Varying a minibinder against a ThuA domain-containing protein

The target is a ThuA domain-containing protein from Micrococcales, or possibly one domain of it. Its site combines largely nonpolar helical surfaces with neighbouring loops and several charged side chains.

Target sequence: MVWFHGSAVQEDDWGYPEEYNVMRGAKLSVPTGLRPRPWGEALLQTAEPRHPITEGISGTWTVTGDDILTGVQLYEGAEVLLSVFDDVESYRNAPMWPMSHYPVAIPAEGVEGLPGINTLQPLAWINNYGEGRSFTITIGHDIDTFRRIEFLRMFPRGVEWAAQGKVTLEGPDRRGERRFLPWPYYNHEG

Starting binder, 66 residues in three helices: HDDDDDEEIEYEIERILRLFRNADPEVRDRILKSFEVMVAEYAGSDDSEIYEILESILDKFEKLLS

Computed backbone of the complex, before any changes:
């Protein structure tokens, strides 16, 4: 099974069965601390050791803005592929946080008490459940992130791995010598 | 936003379609189900561009099965 961004999120606990959390290997629940971190540039970290899904992706890479979800409750056995350091300073410097459509409960101690604050937070992971497999990726809400070469490598490979337990897909290849570049820096020969 | 960005996404769609086309029926069913879930969850989403990409992939899978 593949879980992508909004398909993984529980805005409340009422309609989301625990069975789906077990399949995904994580709970993404707004009442228990899931939130979109403040909008802005973020430095992402590709997990080590690499998985076939992440082979050939830079160890670090930048997105310019996305609905990046932190406060994920990982279950045991989930293997993280991509993460972000959820620095508290980003929250202190964001006068518009929390976003009005995400009624995030703010702890009594303020942003310092947010679950997972000042830790590496998972943004993509895999999980085995019984004989099944799942791949979850929670970035890519913004089309500019979805167009990133790093995302374009991970997403099809994650689909393949979840379906058949192996990765045969390469990233964008040298065929035609076109490399997808971060917007707005195009390279037609790249 | 421009034609080069759309070409990159179309290239990735073709890679997913090639995976689906070459997979055995059991693997095809798992891929199909994953996209059905994603499209259903994105129905009525504020981000119509992502929904259109996912729905386009699902429609192409269904054409390959017919």
């Amino acid at each position: 099974m593949v879980w992508f961004h909004g398909s993984a999120v529980q805005e409340d606990d009422w309609g989301y069965p625990e069975e789906y959390n077990v399949m995904r290997g994580a709970k993404l629940s707004v009442p228990t601390g899931l939130r979109p971190r403040p909008w802005g540039e973020a430095l992402l970290q590709t997990a080590e050791p690499r998985h076939p899904i992440t082979e050939g992706i830079s160890g670090t890479w930048t997105v310019t803005g996305d609905d990046i979800l932190t406060g994920v409750q990982l279950y045991e056995g989930a293997e993280v592929l991509l993460s972000v350091f959820d620095d508290v300073e980003s929250y202190r410097n964001a006068p518009m946080w929390p976003m009005s459509h995400y009624p995030v409960a703010i702890p009594a101690e303020g942003v310092e008490g947010l679950p997972g604050i000042n830790t590496l937070q998972p943004l993509a992971w895999i999980n085995n459940y019984g004989e099944g497999r799942s791949f979850t990726i929670t970035i890519g809400h913004d089309i500019d992130t979805f167009r990133r070469i790093e995302f374009l490598r991970m997403f099809p490979r994650g689909v393949e791995w979840a379906a058949q337990g192996k990765v045969t897909l390469e990233g964008p290849d040298r065929r035609g010598e076109r490399r997808f570049l971060p917007w707005p820096y195009y390279n037609h020969e790249g | 936003h421009d034609d080069d960005d759309d070409e990159e996404i179309e290239y990735e769609i073709e890679r997913i379609l090639r995976l689906f086309r070459n997979a055995d029926p059991e693997v095809r069913d798992r891929i199909l189900k994953s996209f059905e879930v994603m499209v259903a969850e994105y129905a009525g989403s504020d981000d119509s561009e992502i929904y259109e990409i996912l729905e386009s992939i699902l429609d192409k899978f269904e054409k390959l099965l017919s």

All structures and binding changes described here come from computation, not experiment. Each variant is compared with the parent, the best design so far, and replacements always refer to the binder.

Q: What does E12L, in helix 1, do?

A: Computed binding goes up, and this variant becomes the parent. The glutamate lies against target L152 and P156; leucine keeps both and reaches F146. These nonpolar neighbours probably suit a hydrocarbon side chain better than a charged one.

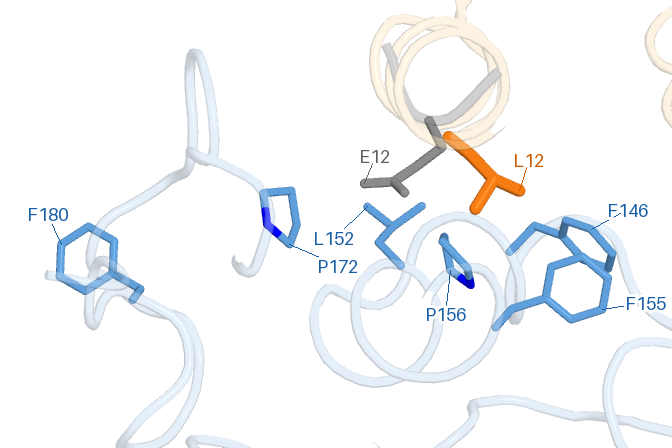
E12L beside target F146, L152 and P156, with the old side chain gray, the new one orange and the target blue. Only one of the repeated predictions is pictured each time, with dashes for its possible hydrogen bonds; some don't hold up in repeat predictions, and the text doesn't count them.

Q: How does I53N, in helix 3, fare?

A: Computed binding goes down sharply, and the variant cannot be placed reliably on the target. The isoleucine only grazes target I143, so direct contact explains little. It may support the binder's own core, where polar asparagine would fit poorly.

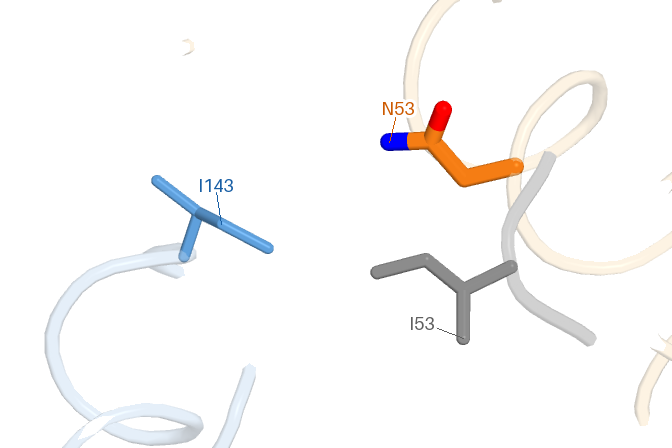
I53N overlaid on the parent's pose, near target I143.

Q: What follows from L12W in helix 1, R30F and Y42H in helix 2, and D46T in a loop?

A: Computed binding goes far down, with no dependable bound arrangement. In the parent, L12 meets target F146, L152 and P156, R30 meets target A163, and Y42 meets target F4, while D46 has no lasting partner. Tryptophan may be too bulky, but the replacements cannot be judged separately.

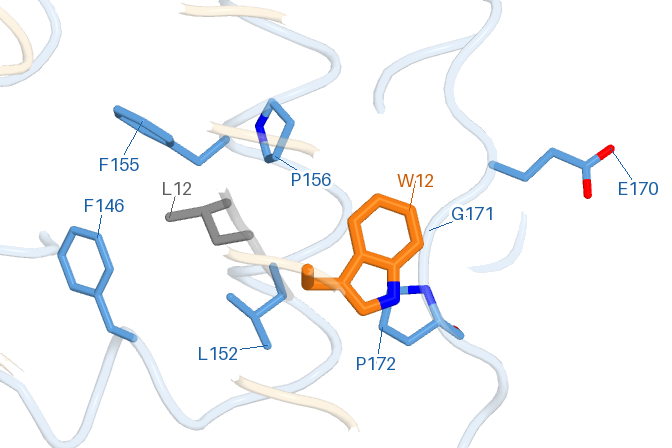
L12W among target F146, L152, F155 and P156.

Q: Suppose helix 1 takes L12S and R15I?

A: Computed binding goes down. Serine retains target L152 but loses F146 and P156. Isoleucine touches target L169 and G171, without arginine's hydrogen bond to the E170 backbone. Either the reduced nonpolar cover or the missing bond could matter.

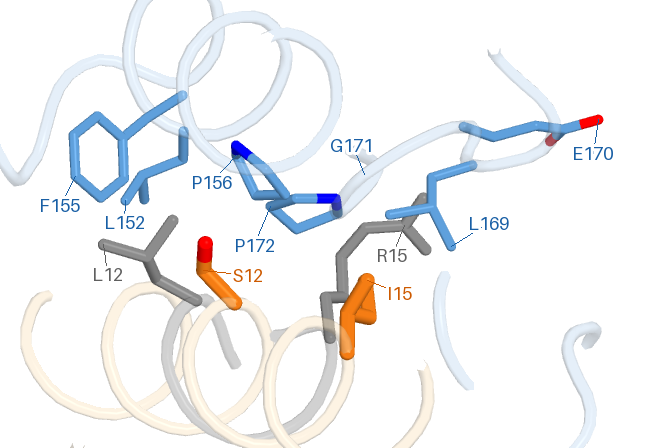
L12S and R15I with target L152, P156, L169, E170 and G171.

Q: What about I16L and L19I in helix 1, with F35M and V37T in helix 2?

A: Together they send computed binding down. Position 16 trades target F155 for V159, and position 19 keeps its partners. Positions 35 and 37 let go of target V159 and M1, respectively. The chemistry changes little, suggesting that side-chain shape matters.

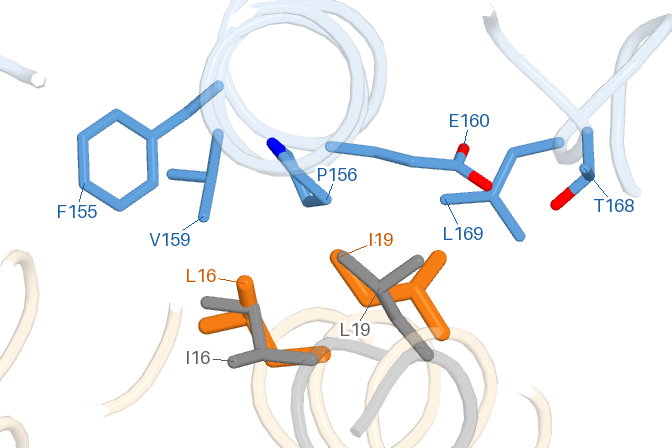
I16L and L19I near target F155, P156, V159, E160 and L169.

Q: How do R15K in helix 1, S34N and F35I in helix 2, and the loop replacement D46E combine?

A: Computed binding goes down a long way. Lysine rests on target P156, lacking arginine's bond to the E170 backbone. Asparagine loses serine's bond to the target V2 backbone, isoleucine loses target V159, and position 46 stays unengaged. These losses may add up.

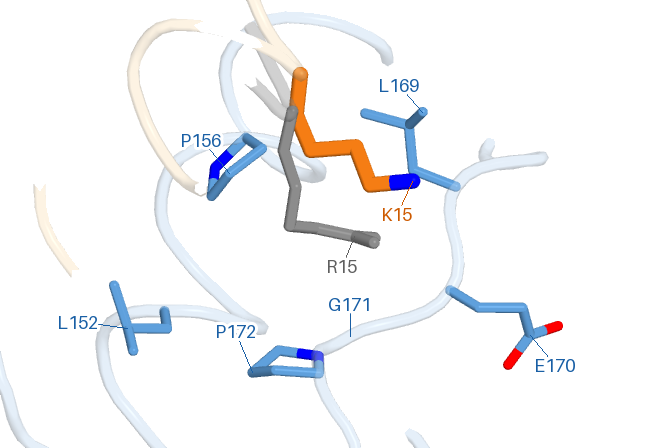
R15K with target P156, E170 and G171.

Q: What happens with Y11F in helix 1, I31L and S34I in helix 2, and L54A in helix 3?

A: Computed binding goes down steeply, and the binder shifts. Positions 11 and 34 lose their hydroxyls and their hydrogen bonds to the target backbone at D173 and V2. Position 31 gives up target V159, and the short alanine no longer reaches target F4. Both polar and nonpolar losses plausibly contribute.

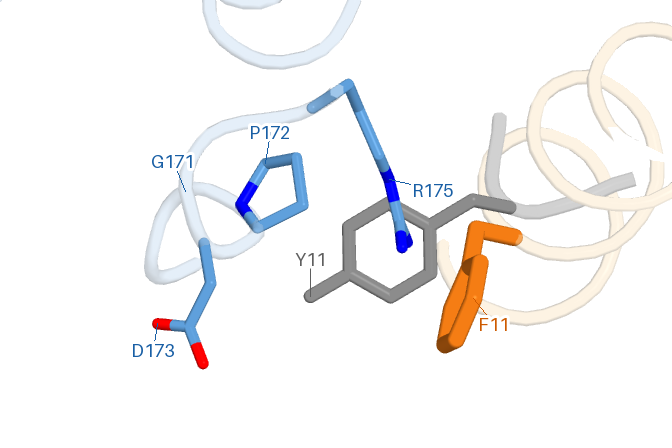
Y11F beside target G171, P172 and D173.

Q: Where does pairing R30Y in helix 2 with L54M in helix 3 lead?

A: Computed binding goes down by a large margin. Tyrosine removes a positive charge near target R133 and bonds to the target backbone at M1 and R133 instead of A163. Methionine keeps target F4 and adds F146. Although binder F35 loses target V159, the contacts do not explain so large a drop.

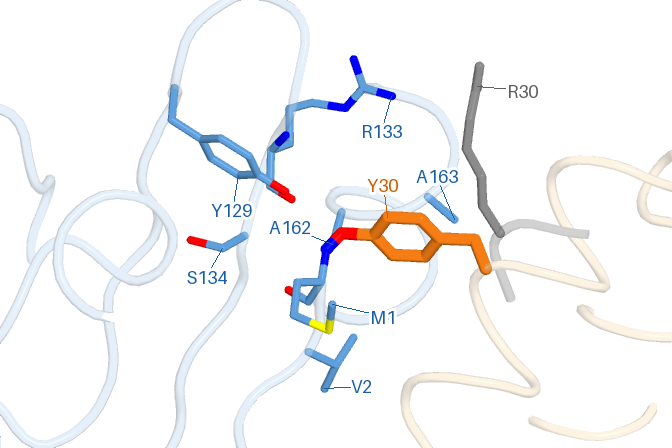
R30Y with target M1, R133, A162 and A163.

Q: What is the effect of D6Q in helix 1 and V27L in helix 2?

A: Computed binding goes far down, leaving the binder's placement uncertain. The parent's D6 forms a salt bridge with target R147, and its V27 sits against target A163 and Q164. Neutral glutamine cannot keep that bridge, and leucine may crowd its neighbours, but neither cause is isolated.

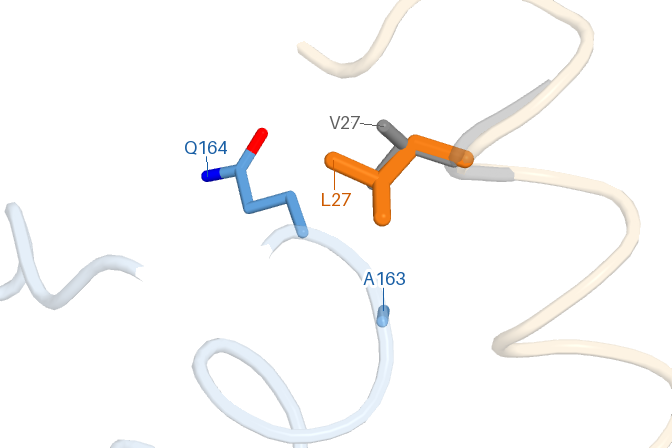
V27L overlaid on the parent's pose, beside target A163 and Q164.

Q: What does I16V, in helix 1, do alone?

A: Computed binding stays about level, and the parent is retained. The smaller valine keeps target P156 but loses F155. The bridge from binder D6 to target R147 also disappears, so neither contact seems essential.

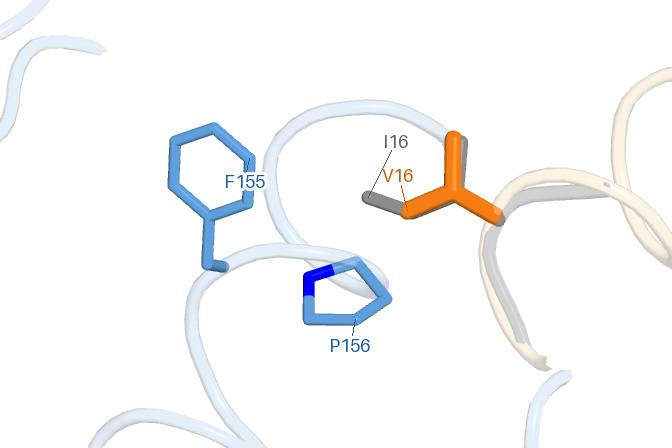
I16V next to target F155 and P156.

Q: How does helix 1 respond to E8F and R15Q?

A: Computed binding goes up, and both are carried forward. Phenylalanine gives up glutamate's salt bridge to target R174 and its contact with L152, keeps R147, and adds I143, F146 and F180. Glutamine leaves target E170 and G171 for P156. Burying a ring among nonpolar residues is a plausible benefit, though neither replacement is tested alone.

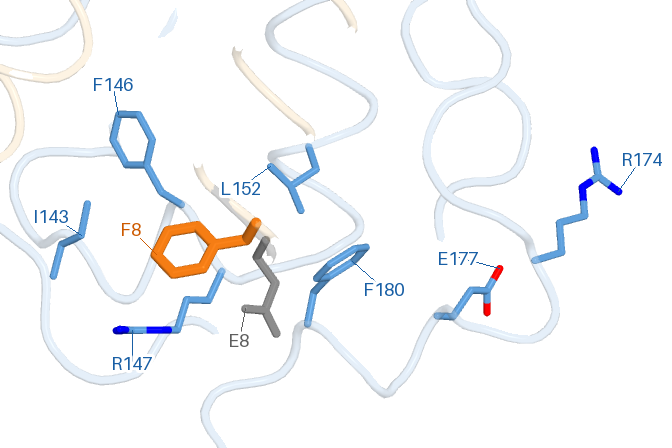
E8F among target I143, F146, R147, R174 and F180.

Q: What comes of Y11E and I16F in helix 1, with H1G and S45E in loops?

A: Computed binding goes up, making this the parent. Glutamate 11 loses tyrosine's bond to the target G171 backbone, keeps P172, and gains F180 and a salt bridge to R179. Phenylalanine extends from target P156 to F155 and V159. Glycine makes no lasting contact, and glutamate 45 just brushes target H141. Charge pairing and fuller nonpolar cover may both help.

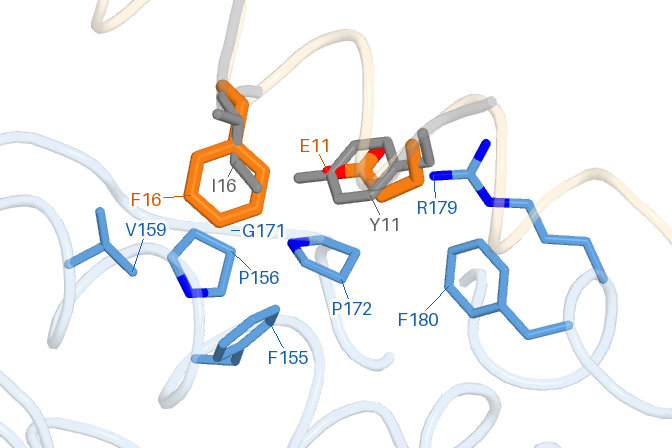
Y11E and I16F with target F155, P156, V159, R179 and F180.

Q: Suppose E7P and F8Y in helix 1 join V37G in helix 2 and S66G at the chain's end?

A: Computed binding hardly moves, so the parent stays. Proline keeps target F180 but loses R179. Tyrosine exchanges target I143 and F146 for L152 and a hydrogen bond to the L181 backbone, perhaps an even trade. The glycines replace residues with little or no target contact.

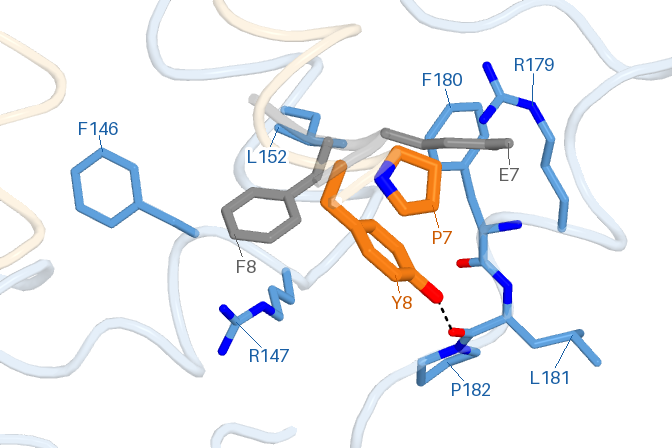
E7P and F8Y near target R147, L152, R179, F180 and L181.

Q: What do I9L and R18I, both in helix 1, bring?

A: Computed binding is essentially unchanged, and neither is kept. Position 9 has no lasting target partner either way. Position 18 newly reaches target L169, but binder E11 loses its bridge to target R179, possibly offsetting that gain.

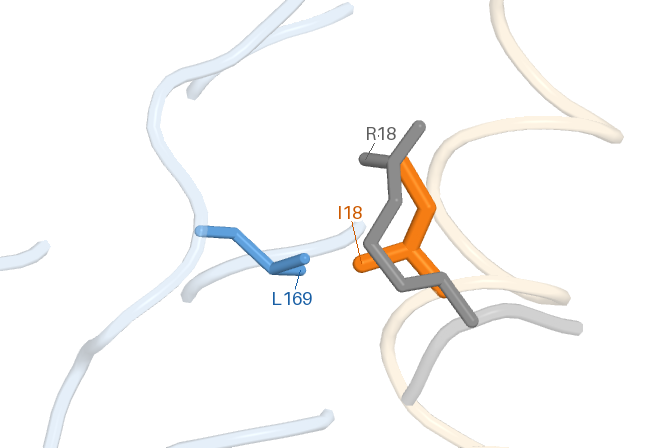
R18I beside target L169.

Q: How do D5V and Q15T in helix 1, S34I in helix 2 and E49N in helix 3 fare?

A: With these, computed binding goes down. Position 5 loses hydrogen bonds to target R147 and W183, position 15 its bond to the target L152 backbone, and position 49 its contact with target I143. Binder E11 also loses its salt bridge. New nonpolar contacts from isoleucine to target V2, V159 and A163 apparently do not compensate.

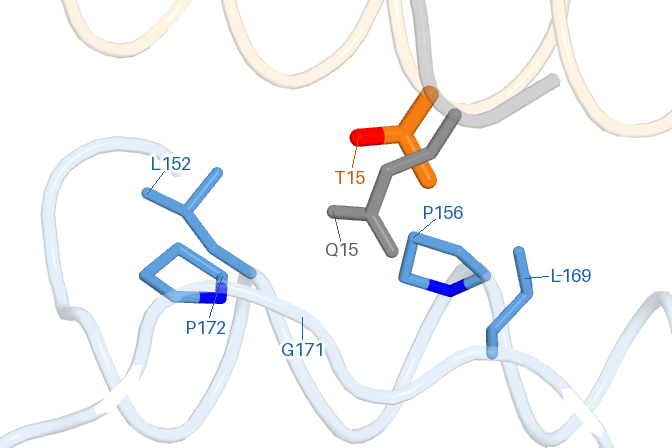
Q15T with target L152, P156 and L169.

The best design carries H1G, E8F, Y11E, E12L, R15Q, I16F and S45E, and its computed binding is far above that of the start.

Its sequence: GDDDDDEFIEELIEQFLRLFRNADPEVRDRILKSFEVMVAEYAGEDDSEIYEILESILDKFEKLLS

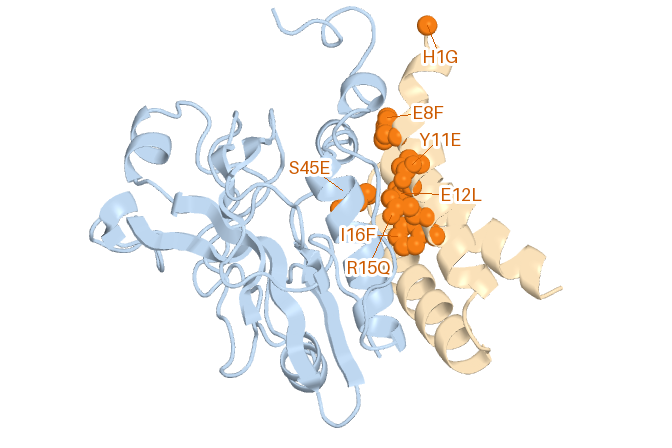
The whole final complex, with the target pale blue, the binder pale orange and side chains that differ from the start as orange spheres.

The predictions favor a nonpolar face on binder helix 1: an aromatic ring at 8, leucine at 12 and phenylalanine at 16, covering target F146, L152, F155, P156 and F180. Only leucine's benefit is shown in isolation. Around that face they favor polar partners, with binder E11 pairing with target R179, and binder D5 and Q15 bonding to the target backbone.

On the other helices, they favor keeping binder V27, R30 and I31 against target A163, and nonpolar M38, I50 and L54 against target F146 or F155. They disfavor asparagine in place of binder I53. On the weaker evidence of combined replacements, they also argue against serine or tryptophan at 12 and against replacing binder S34, F35 or L54.